Editing a nanobody against pyrrolidone-carboxylate peptidase

The target was bacterial pyrrolidone-carboxylate peptidase: MKILVSGFDPFGGEKINPAIESVKLLPDSIKGNEIIKIEIPTVIGKSVDKLKEKIKEVKPDVVISVGQAGGREDITVERVAINVDDCRIKDNEGNQPIDEKIAEDGPDAYLLTLPIKAMVENIKSANIPASVSNTAGTFICNHVAYGMAHVRATEYPNMRTGFIHIPFLPEQVLNKPHTASMNLDTIAKALEKAIEAVIDNDEDIKVTGGKTH

The starting nanobody, numbered sequentially rather than by an antibody scheme: EVQLVESGGGLVRAGGSLRLSCAASLRGYEDDVIRVGWFRQDPGKEREFVAAISLLYGSTSYPDSVKGRFTISKDNARNAVYLQMNNLKPEDTAVYYCAVTIFFSGIPDPDEYWGQGTQVTVSS

Here is the predicted structure of the unmutated complex.
Amino acid sequence: MKILVSGFDPFGGEKINPAIESVKLLPDSIKGNEIIKIEIPTVIGKSVDKLKEKIKEVKPDVVISVGQAGGREDITVERVAINVDDCRIKDNEGNQPIDEKIAEDGPDAYLLTLPIKAMVENIKSANIPASVSNTAGTFICNHVAYGMAHVRATEYPNMRTGFIHIPFLPEQVLNKPHTASMNLDTIAKALEKAIEAVIDNDEDIKVTGGKTH
Amino acid sequence: EVQLVESGGGLVRAGGSLRLSCAASLRGYEDDVIRVGWFRQDPGKEREFVAAISLLYGSTSYPDSVKGRFTISKDNARNAVYLQMNNLKPEDTAVYYCAVTIFFSGIPDPDEYWGQGTQVTVSS
Repeated sequence: MKILVSGFDPFGGEKINPAIESVKLLPDSIKGNEIIKIEIPTVIGKSVDKLKEKIKEVKPDVVISVGQAGGREDITVERVAINVDDCRIKDNEGNQPIDEKIAEDGPDAYLLTLPIKAMVENIKSANIPASVSNTAGTFICNHVAYGMAHVRATEYPNMRTGFIHIPFLPEQVLNKPHTASMNLDTIAKALEKAIEAVIDNDEDIKVTGGKTH
Repeated sequence: EVQLVESGGGLVRAGGSLRLSCAASLRGYEDDVIRVGWFRQDPGKEREFVAAISLLYGSTSYPDSVKGRFTISKDNARNAVYLQMNNLKPEDTAVYYCAVTIFFSGIPDPDEYWGQGTQVTVSS
């Protein structure tokens, strides 16, 4: 199995992005399956375009995109992506779409096609907090999650796609009092456990993972 | 738009108790990670952290100076956060501010909103 894993480039004037830094720590192979790593631009449109080019070149069985959602206290595996860009700030090239569709020919939402509950349970088995999330936001992370689900649905129906959000690193919260963080090595281990669950599960497991809010 | 309403400040003797309230209009942010905190400031000094709670996770934190005396809690039904202040001391005299921090996916800098402040005065 070929597994393509993406992380975003540094946003704004930041020197690093923990998303791509955690992806770089993954081994080149997990359970005998090839791990292919790519850095994508934090740019509406171009992020998806770069992934499309890599998918055409590699023909992966699985695409997993990683992004940061600071303030979250655990690793979160996304259930859904919605067909809207509604950007609170500009991306790295000054784009700020507001209430615009990501794909004019796409449905309002996609359920993502990874075994999200198996992924969460496997991460937790390594003593790392994790849960299922029902929102990837409406900025670059949701944009990529929706874009890859749409590429799957229209061009590669046997490919599976999904999105993982990671929390802040400790060095990002030194001046943010009482804000949760997770060490980069722990995040990388969580990603490895999530990928093992994808390899081991063609279909998701049936356990409680719903939220009332 | 986030709006904050603080209440519950006043004058109290040392050893007494007060309960501060922060009511926040957070409509449209129901799915976001929101942290509500209390800070206090003496004239001429920097603002000091007092307590925080995550609305999503329920986790709380306190500095050593108030731990065991102050308790932060939330009331989801009333969209309010409370700071119960027990065994008050003259050094707890300050203006107390409610602060709301809202975090968003893919954005490293959160949004912060501050209340007007409420005076707490503890007499000996």

Every structure and outcome here came from a computer prediction, and none was measured in a lab.

The first step combined V33E, S54Y and L56T. The binder's V33 in CDR1 rested against target G71 and R72, while in CDR2, S54 grazed target E73 and L56 had no lasting partner. The variant was predicted to bind far worse than the start, with no reliable placement on the target. Added charge at 33 or bulk at 54 may have disturbed a close fit.

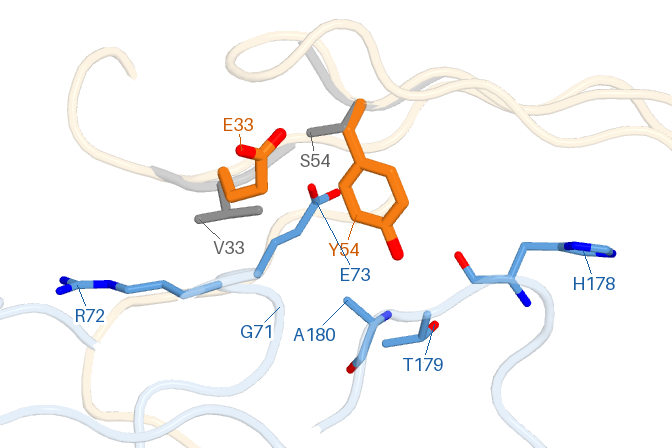
V33E and S54Y overlaid on the earlier pose near target G71, R72 and E73, with old side chains gray, new ones orange and target residues blue. These views use one predicted model apiece and draw its polar contacts as dashes; the discussion ignores those that don't recur across predictions.

Next came R35K, F104Y and S105N. R35 in CDR1 hydrogen-bonded to target T179 and the backbone of P177 and H178. In CDR3, F104 lay against target R88, and S105 hydrogen-bonded to target H165. Predicted binding was reduced. K35 only brushed its loop, Y104 added a hydrogen bond to R88, and N105 traded H165 for target A69 and the A136 backbone. The new bonds apparently did not offset the other changes.

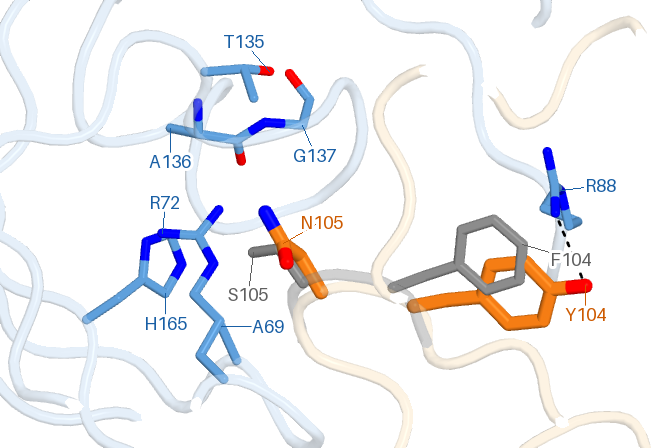
S105N and F104Y with target A69, R88, A136 and H165.

Y57R, F103M and G106F followed. Y57 in CDR2 leaned on target R72 and E73, bonding to the latter's backbone. In CDR3, F103 nestled among target G70, G71, F168 and T179, and G106 made a backbone-to-backbone hydrogen bond with target Q68. This set came out far behind in the prediction, without a trustworthy pose. Losing aromatic rings or crowding the glycine site could each have been responsible.

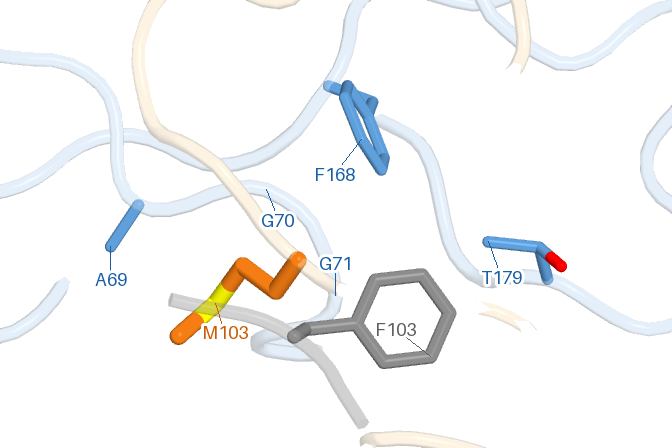
F103M beside target G70, G71, F168 and T179.

S105P, made alone, replaced the serine that touched and hydrogen-bonded to target H165. It was superior by the score and became the running best. Proline gave up the bond but fitted against target A69, A136, G137 and H165. Its compact ring probably filled this spot better, and may also have stiffened CDR3.

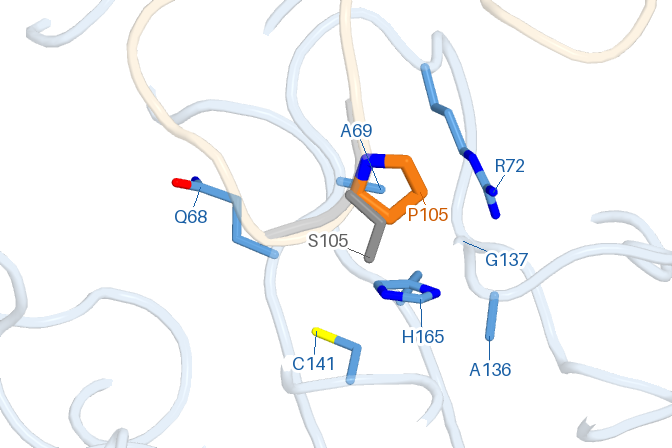
S105P among target A69, A136, G137 and H165.

I107G removed a CDR3 side chain that sat against target R88, I89 and F139. The edit was expected to hurt badly. Glycine hardly reached target F11, I89 and F139. Elsewhere, the binder's F104 shifted from R88 to I89, its Y29 met R88, and its D109 approached the like-charged target E14. A hydrophobic anchor seemed to have been lost.

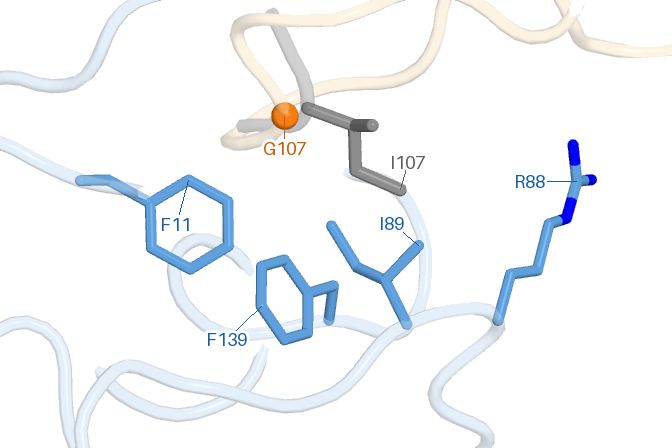
I107G with target F11, R88, I89 and F139.

Another step joined Y57V, G106S and P108M. Y57 had held target R72 and E73, G106 had bonded to target Q68, and P108 in CDR3 had rested on target F11. Predicted binding fell sharply, and no dependable pose emerged. Valine lacks tyrosine's reach, and replacing glycine and proline could have reshaped CDR3, but these effects could not be separated.

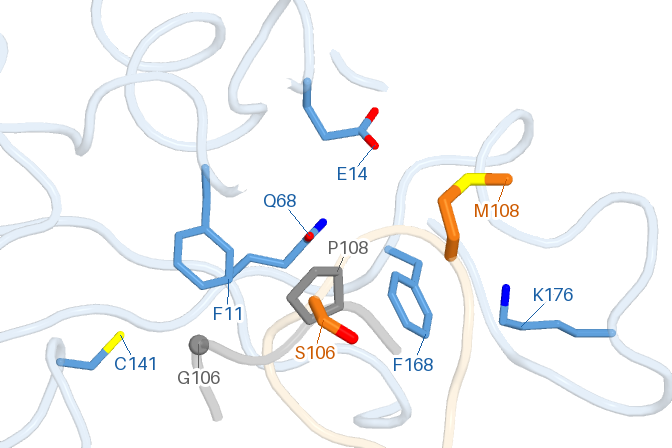
G106S and P108M overlaid on the earlier pose near target F11 and Q68.

R35L, I53L and I107F were then tried together. R35 engaged target P177 through T179, I53 in CDR2 skimmed target H178, and I107 contacted target R88, I89 and F139. The result was far inferior by the score and could not be placed with confidence. Phenylalanine may have been too large for the isoleucine's space, though either leucine could also have contributed.

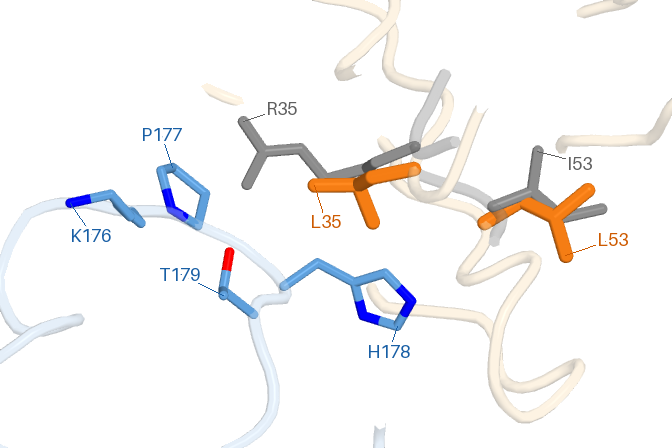
R35L and I53L overlaid on the earlier pose near target P177, H178 and T179.

V33P, F104I and G106D altered residues that met target G71 and R72, R88, and Q68, respectively. The combination was predicted to bind much worse. P33 and I104 kept their partners. D106 retained the Q68 bond, pressed against target F139, I140 and C141, and hydrogen-bonded to H165 and the backbone of I140 and C141. Meanwhile the binder's P105 lost G137 and H165, and its I107 lost R88. Burying a charge and displacing neighbours plausibly cost more than the extra bonds returned.

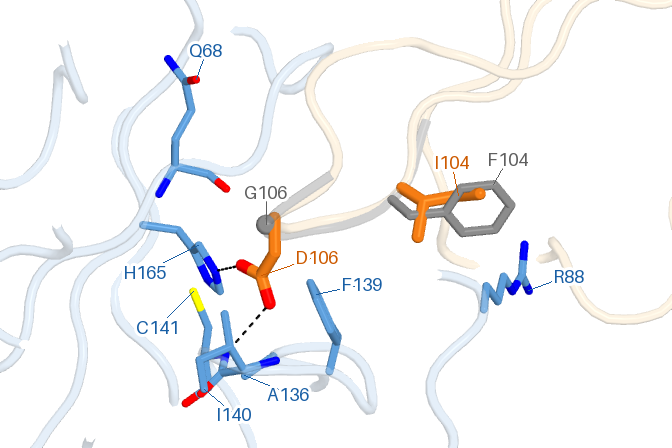
G106D and F104I with target Q68, R88, F139, C141 and H165.

The next edits were Y57V, F103Y and P105W. Y57 bordered target R72 and E73, F103 occupied the patch around target F168, and P105 sat between target A69, A136, G137 and H165. The variant finished well behind in the prediction, lacking a credible pose. Tryptophan was probably too big for the proline's niche, although it was not tested alone.

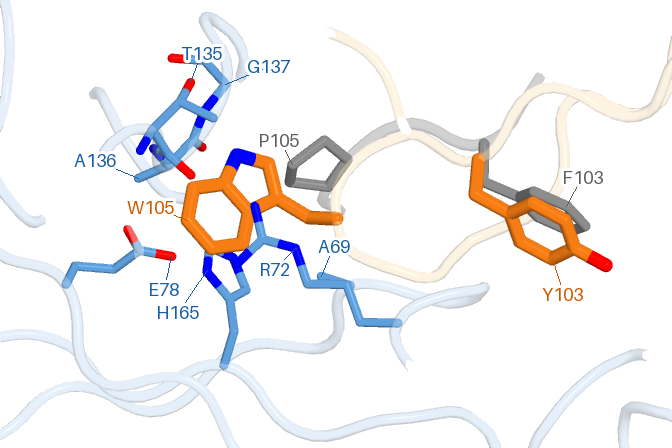
P105W and F103Y overlaid on the earlier pose near target A69, A136, G137 and H165.

P105G took the ring out of that same niche beside target H165. Predicted binding was greatly reduced, and the pose became uncertain. Glycine presumably left a gap and loosened the loop.

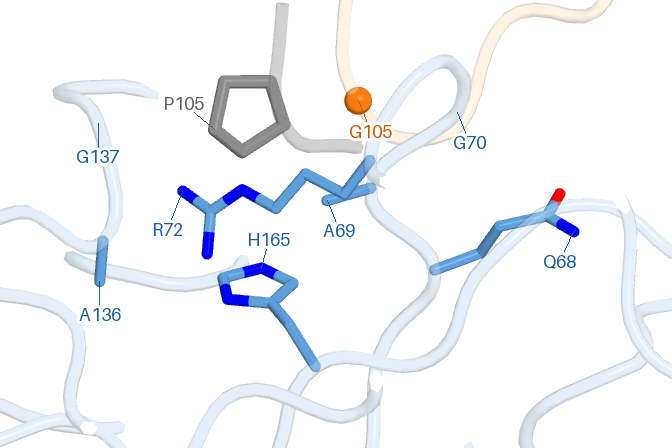
P105G with target A69, A136, G137 and H165.

G28A, T60Y and D111E came next. G28 in CDR1 had no consistent partner, T60 in CDR2 just reached target H178, and D111 in CDR3 formed a salt bridge with target R88. This variant came out ahead in the prediction, and all three edits entered the running best. The new residues kept the same contacts, while the binder's I107 lost touch with R88. Glutamate's extra length may have suited the bridge, but the contacts did not explain the gain.

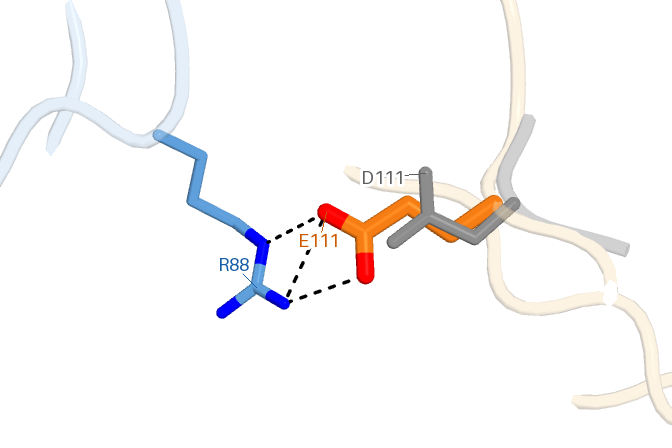
D111E with target R88.

E30D shortened a CDR1 residue that had no regular contact with the target. Predicted binding was essentially unchanged, so the running best stood. Aspartate likewise found no partner.

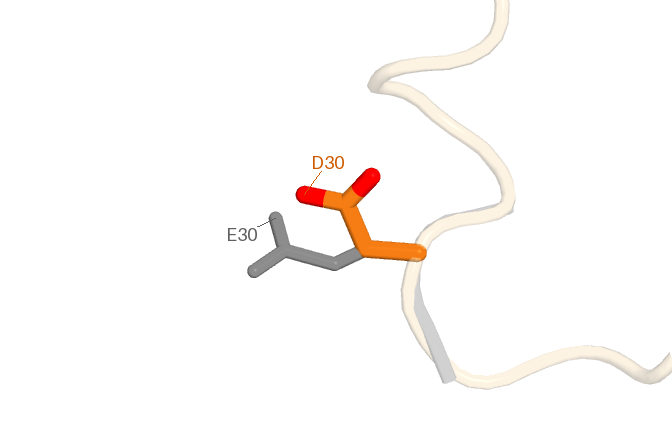
E30D, with no target residue near enough to draw.

P105D put an acid in place of the proline touching target A69, A136, G137 and H165. It was predicted to bind far worse, and no convincing pose remained. A carboxylate would likely have been costly to strip of water in this snug spot.

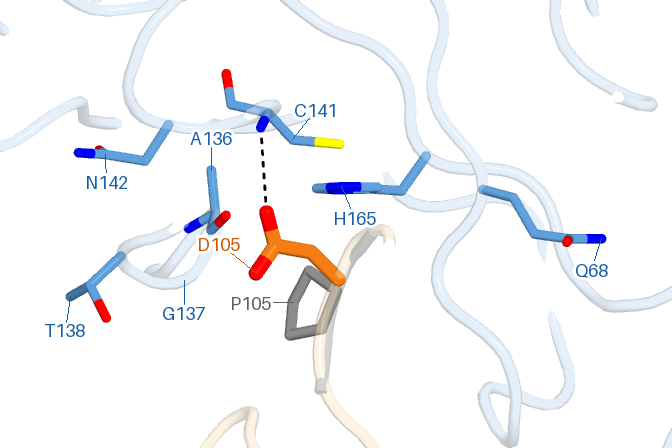
P105D near target A136, G137 and H165.

L56R changed a CDR2 leucine with no stable target contact. The prediction put it about level, and it was not kept. Arginine came near the positively charged target R72 and K211, while the binder's Y57 gained a hydrogen bond to target D74. These effects may have cancelled, or both been small.

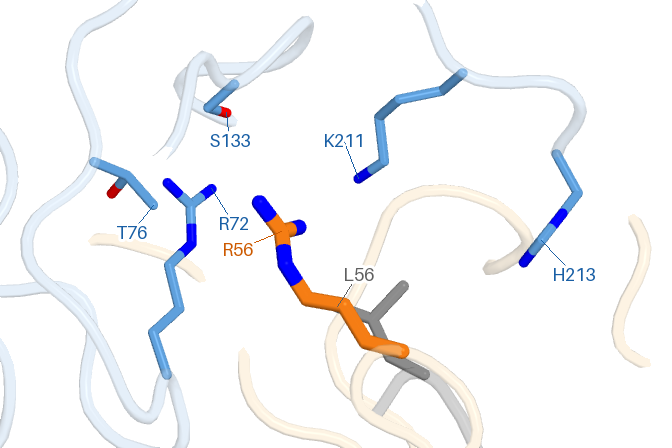
L56R near target R72 and K211.

V33I enlarged the valine lying against target G71 and R72. It was expected neither to help nor to hurt, and valine stayed. Isoleucine met the same residues, so its extra carbon seemed to add little.

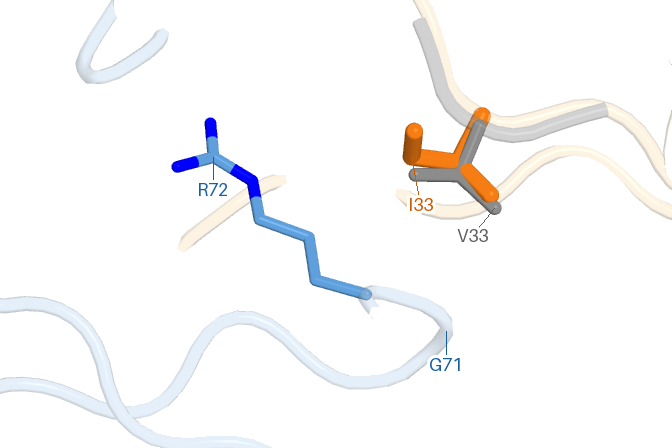
V33I against target G71 and R72.

I53Q, S59A and P105W made up another step. I53 lightly touched target H178, S59 in CDR2 hydrogen-bonded to target E73 and H178, and P105 filled its niche by target H165. The set was markedly inferior by the score, with no reliable pose. Tryptophan was again a suspect, as was the loss of serine's hydroxyl.

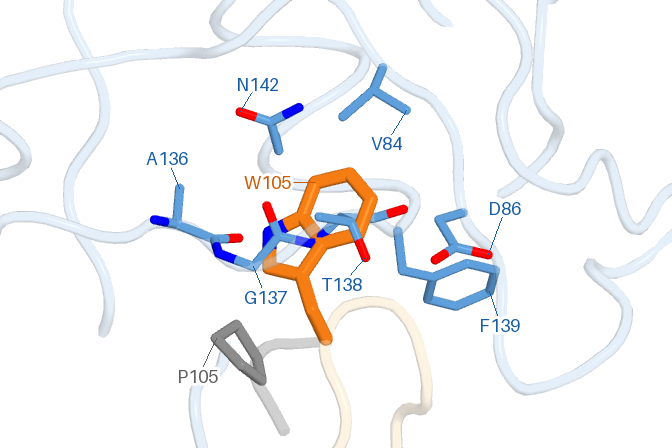
P105W overlaid on the earlier pose near target A136, G137 and F139.

F104D swapped the ring lying against target R88 for an acid. The edit was expected to hurt, even though aspartate formed a salt bridge with R88. An exposed charge pair was probably worth less than a broad ring against the arginine, which already paired with the binder's E111.

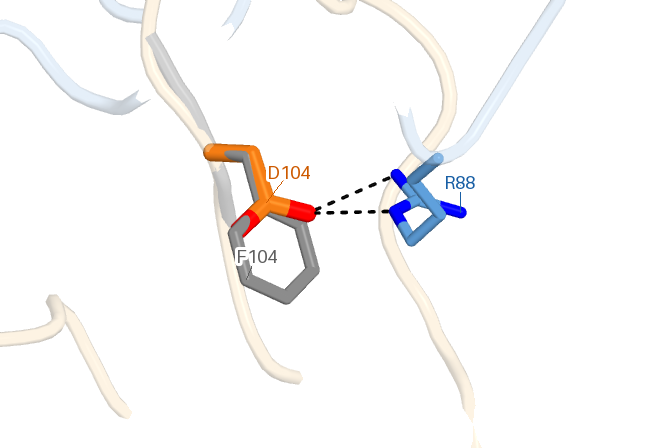
F104D with target R88.

E30D, R35T and L56T were also combined. E30 and L56 had no persistent partners, whereas R35 lay along target P177 and H178 and hydrogen-bonded to T179 and the P177 backbone. Predicted binding was improved, and the edits were kept. D30 and T56 stayed clear of the target, and T35 only grazed H178. The binder's framework F39 and F49 now met P177, and its A52 met H178. A small residue at 35 may have let that target loop settle closer, but no edit could be credited individually.

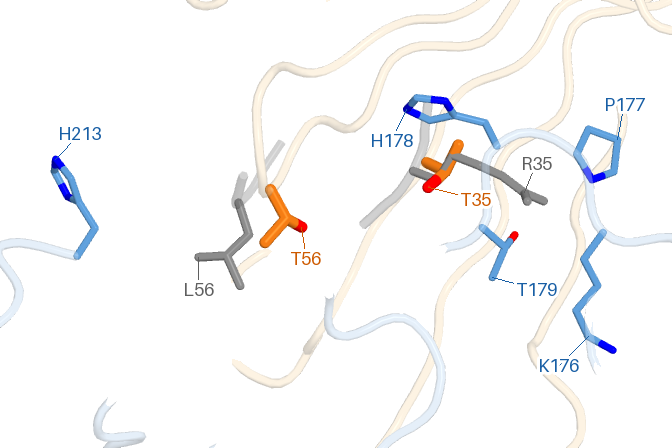
R35T and L56T with target P177, H178 and T179.

That variant was the overall best, carrying G28A, E30D, R35T, L56T, T60Y, S105P and D111E. It had a confidently modelled interface and was predicted to bind far better than the start: EVQLVESGGGLVRAGGSLRLSCAASLRAYDDDVITVGWFRQDPGKEREFVAAISLTYGSYSYPDSVKGRFTISKDNARNAVYLQMNNLKPEDTAVYYCAVTIFFPGIPDPEEYWGQGTQVTVSS

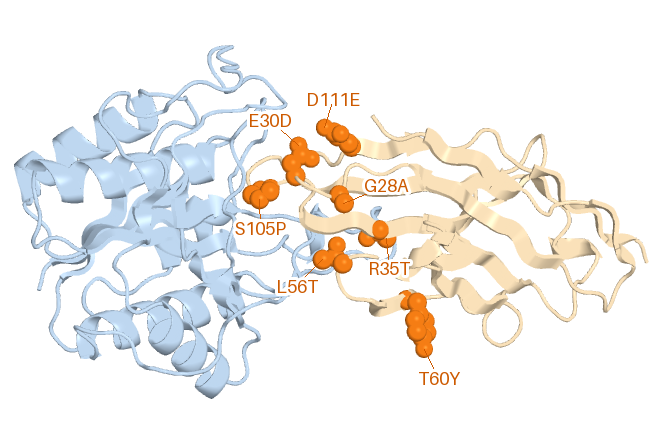
The final complex, with the target pale blue, the binder pale orange and side chains that differ from the start as orange spheres.

Against this target, the predictions favored a closely fitted CDR3. The clearest preferences, from single edits, were proline at binder position 105 for the niche by target H165, hydrophobic isoleucine at 107 for target I89 and F139, and phenylalanine rather than aspartate at 104 for target R88. An acid at binder position 111 supplied the salt bridge to R88.

The best designs also kept the binder's F103 by target F168, G106 at target Q68, P108 on target F11 and Y57 along target R72 and E73, though these were only changed in groups. Small polar S59 and S61 on the binder bonded to target H178. Binder position 33 accepted valine or isoleucine, arginine at 35 was dispensable, and 30 and 56 tolerated the edits tried alone.

The predictions argued against glycine at 105 or 107, an acid at 104 or 105, and, less certainly, tryptophan at 105 or any side chain at 106. They tended to favor a close fit over extra hydrogen bonds or salt bridges.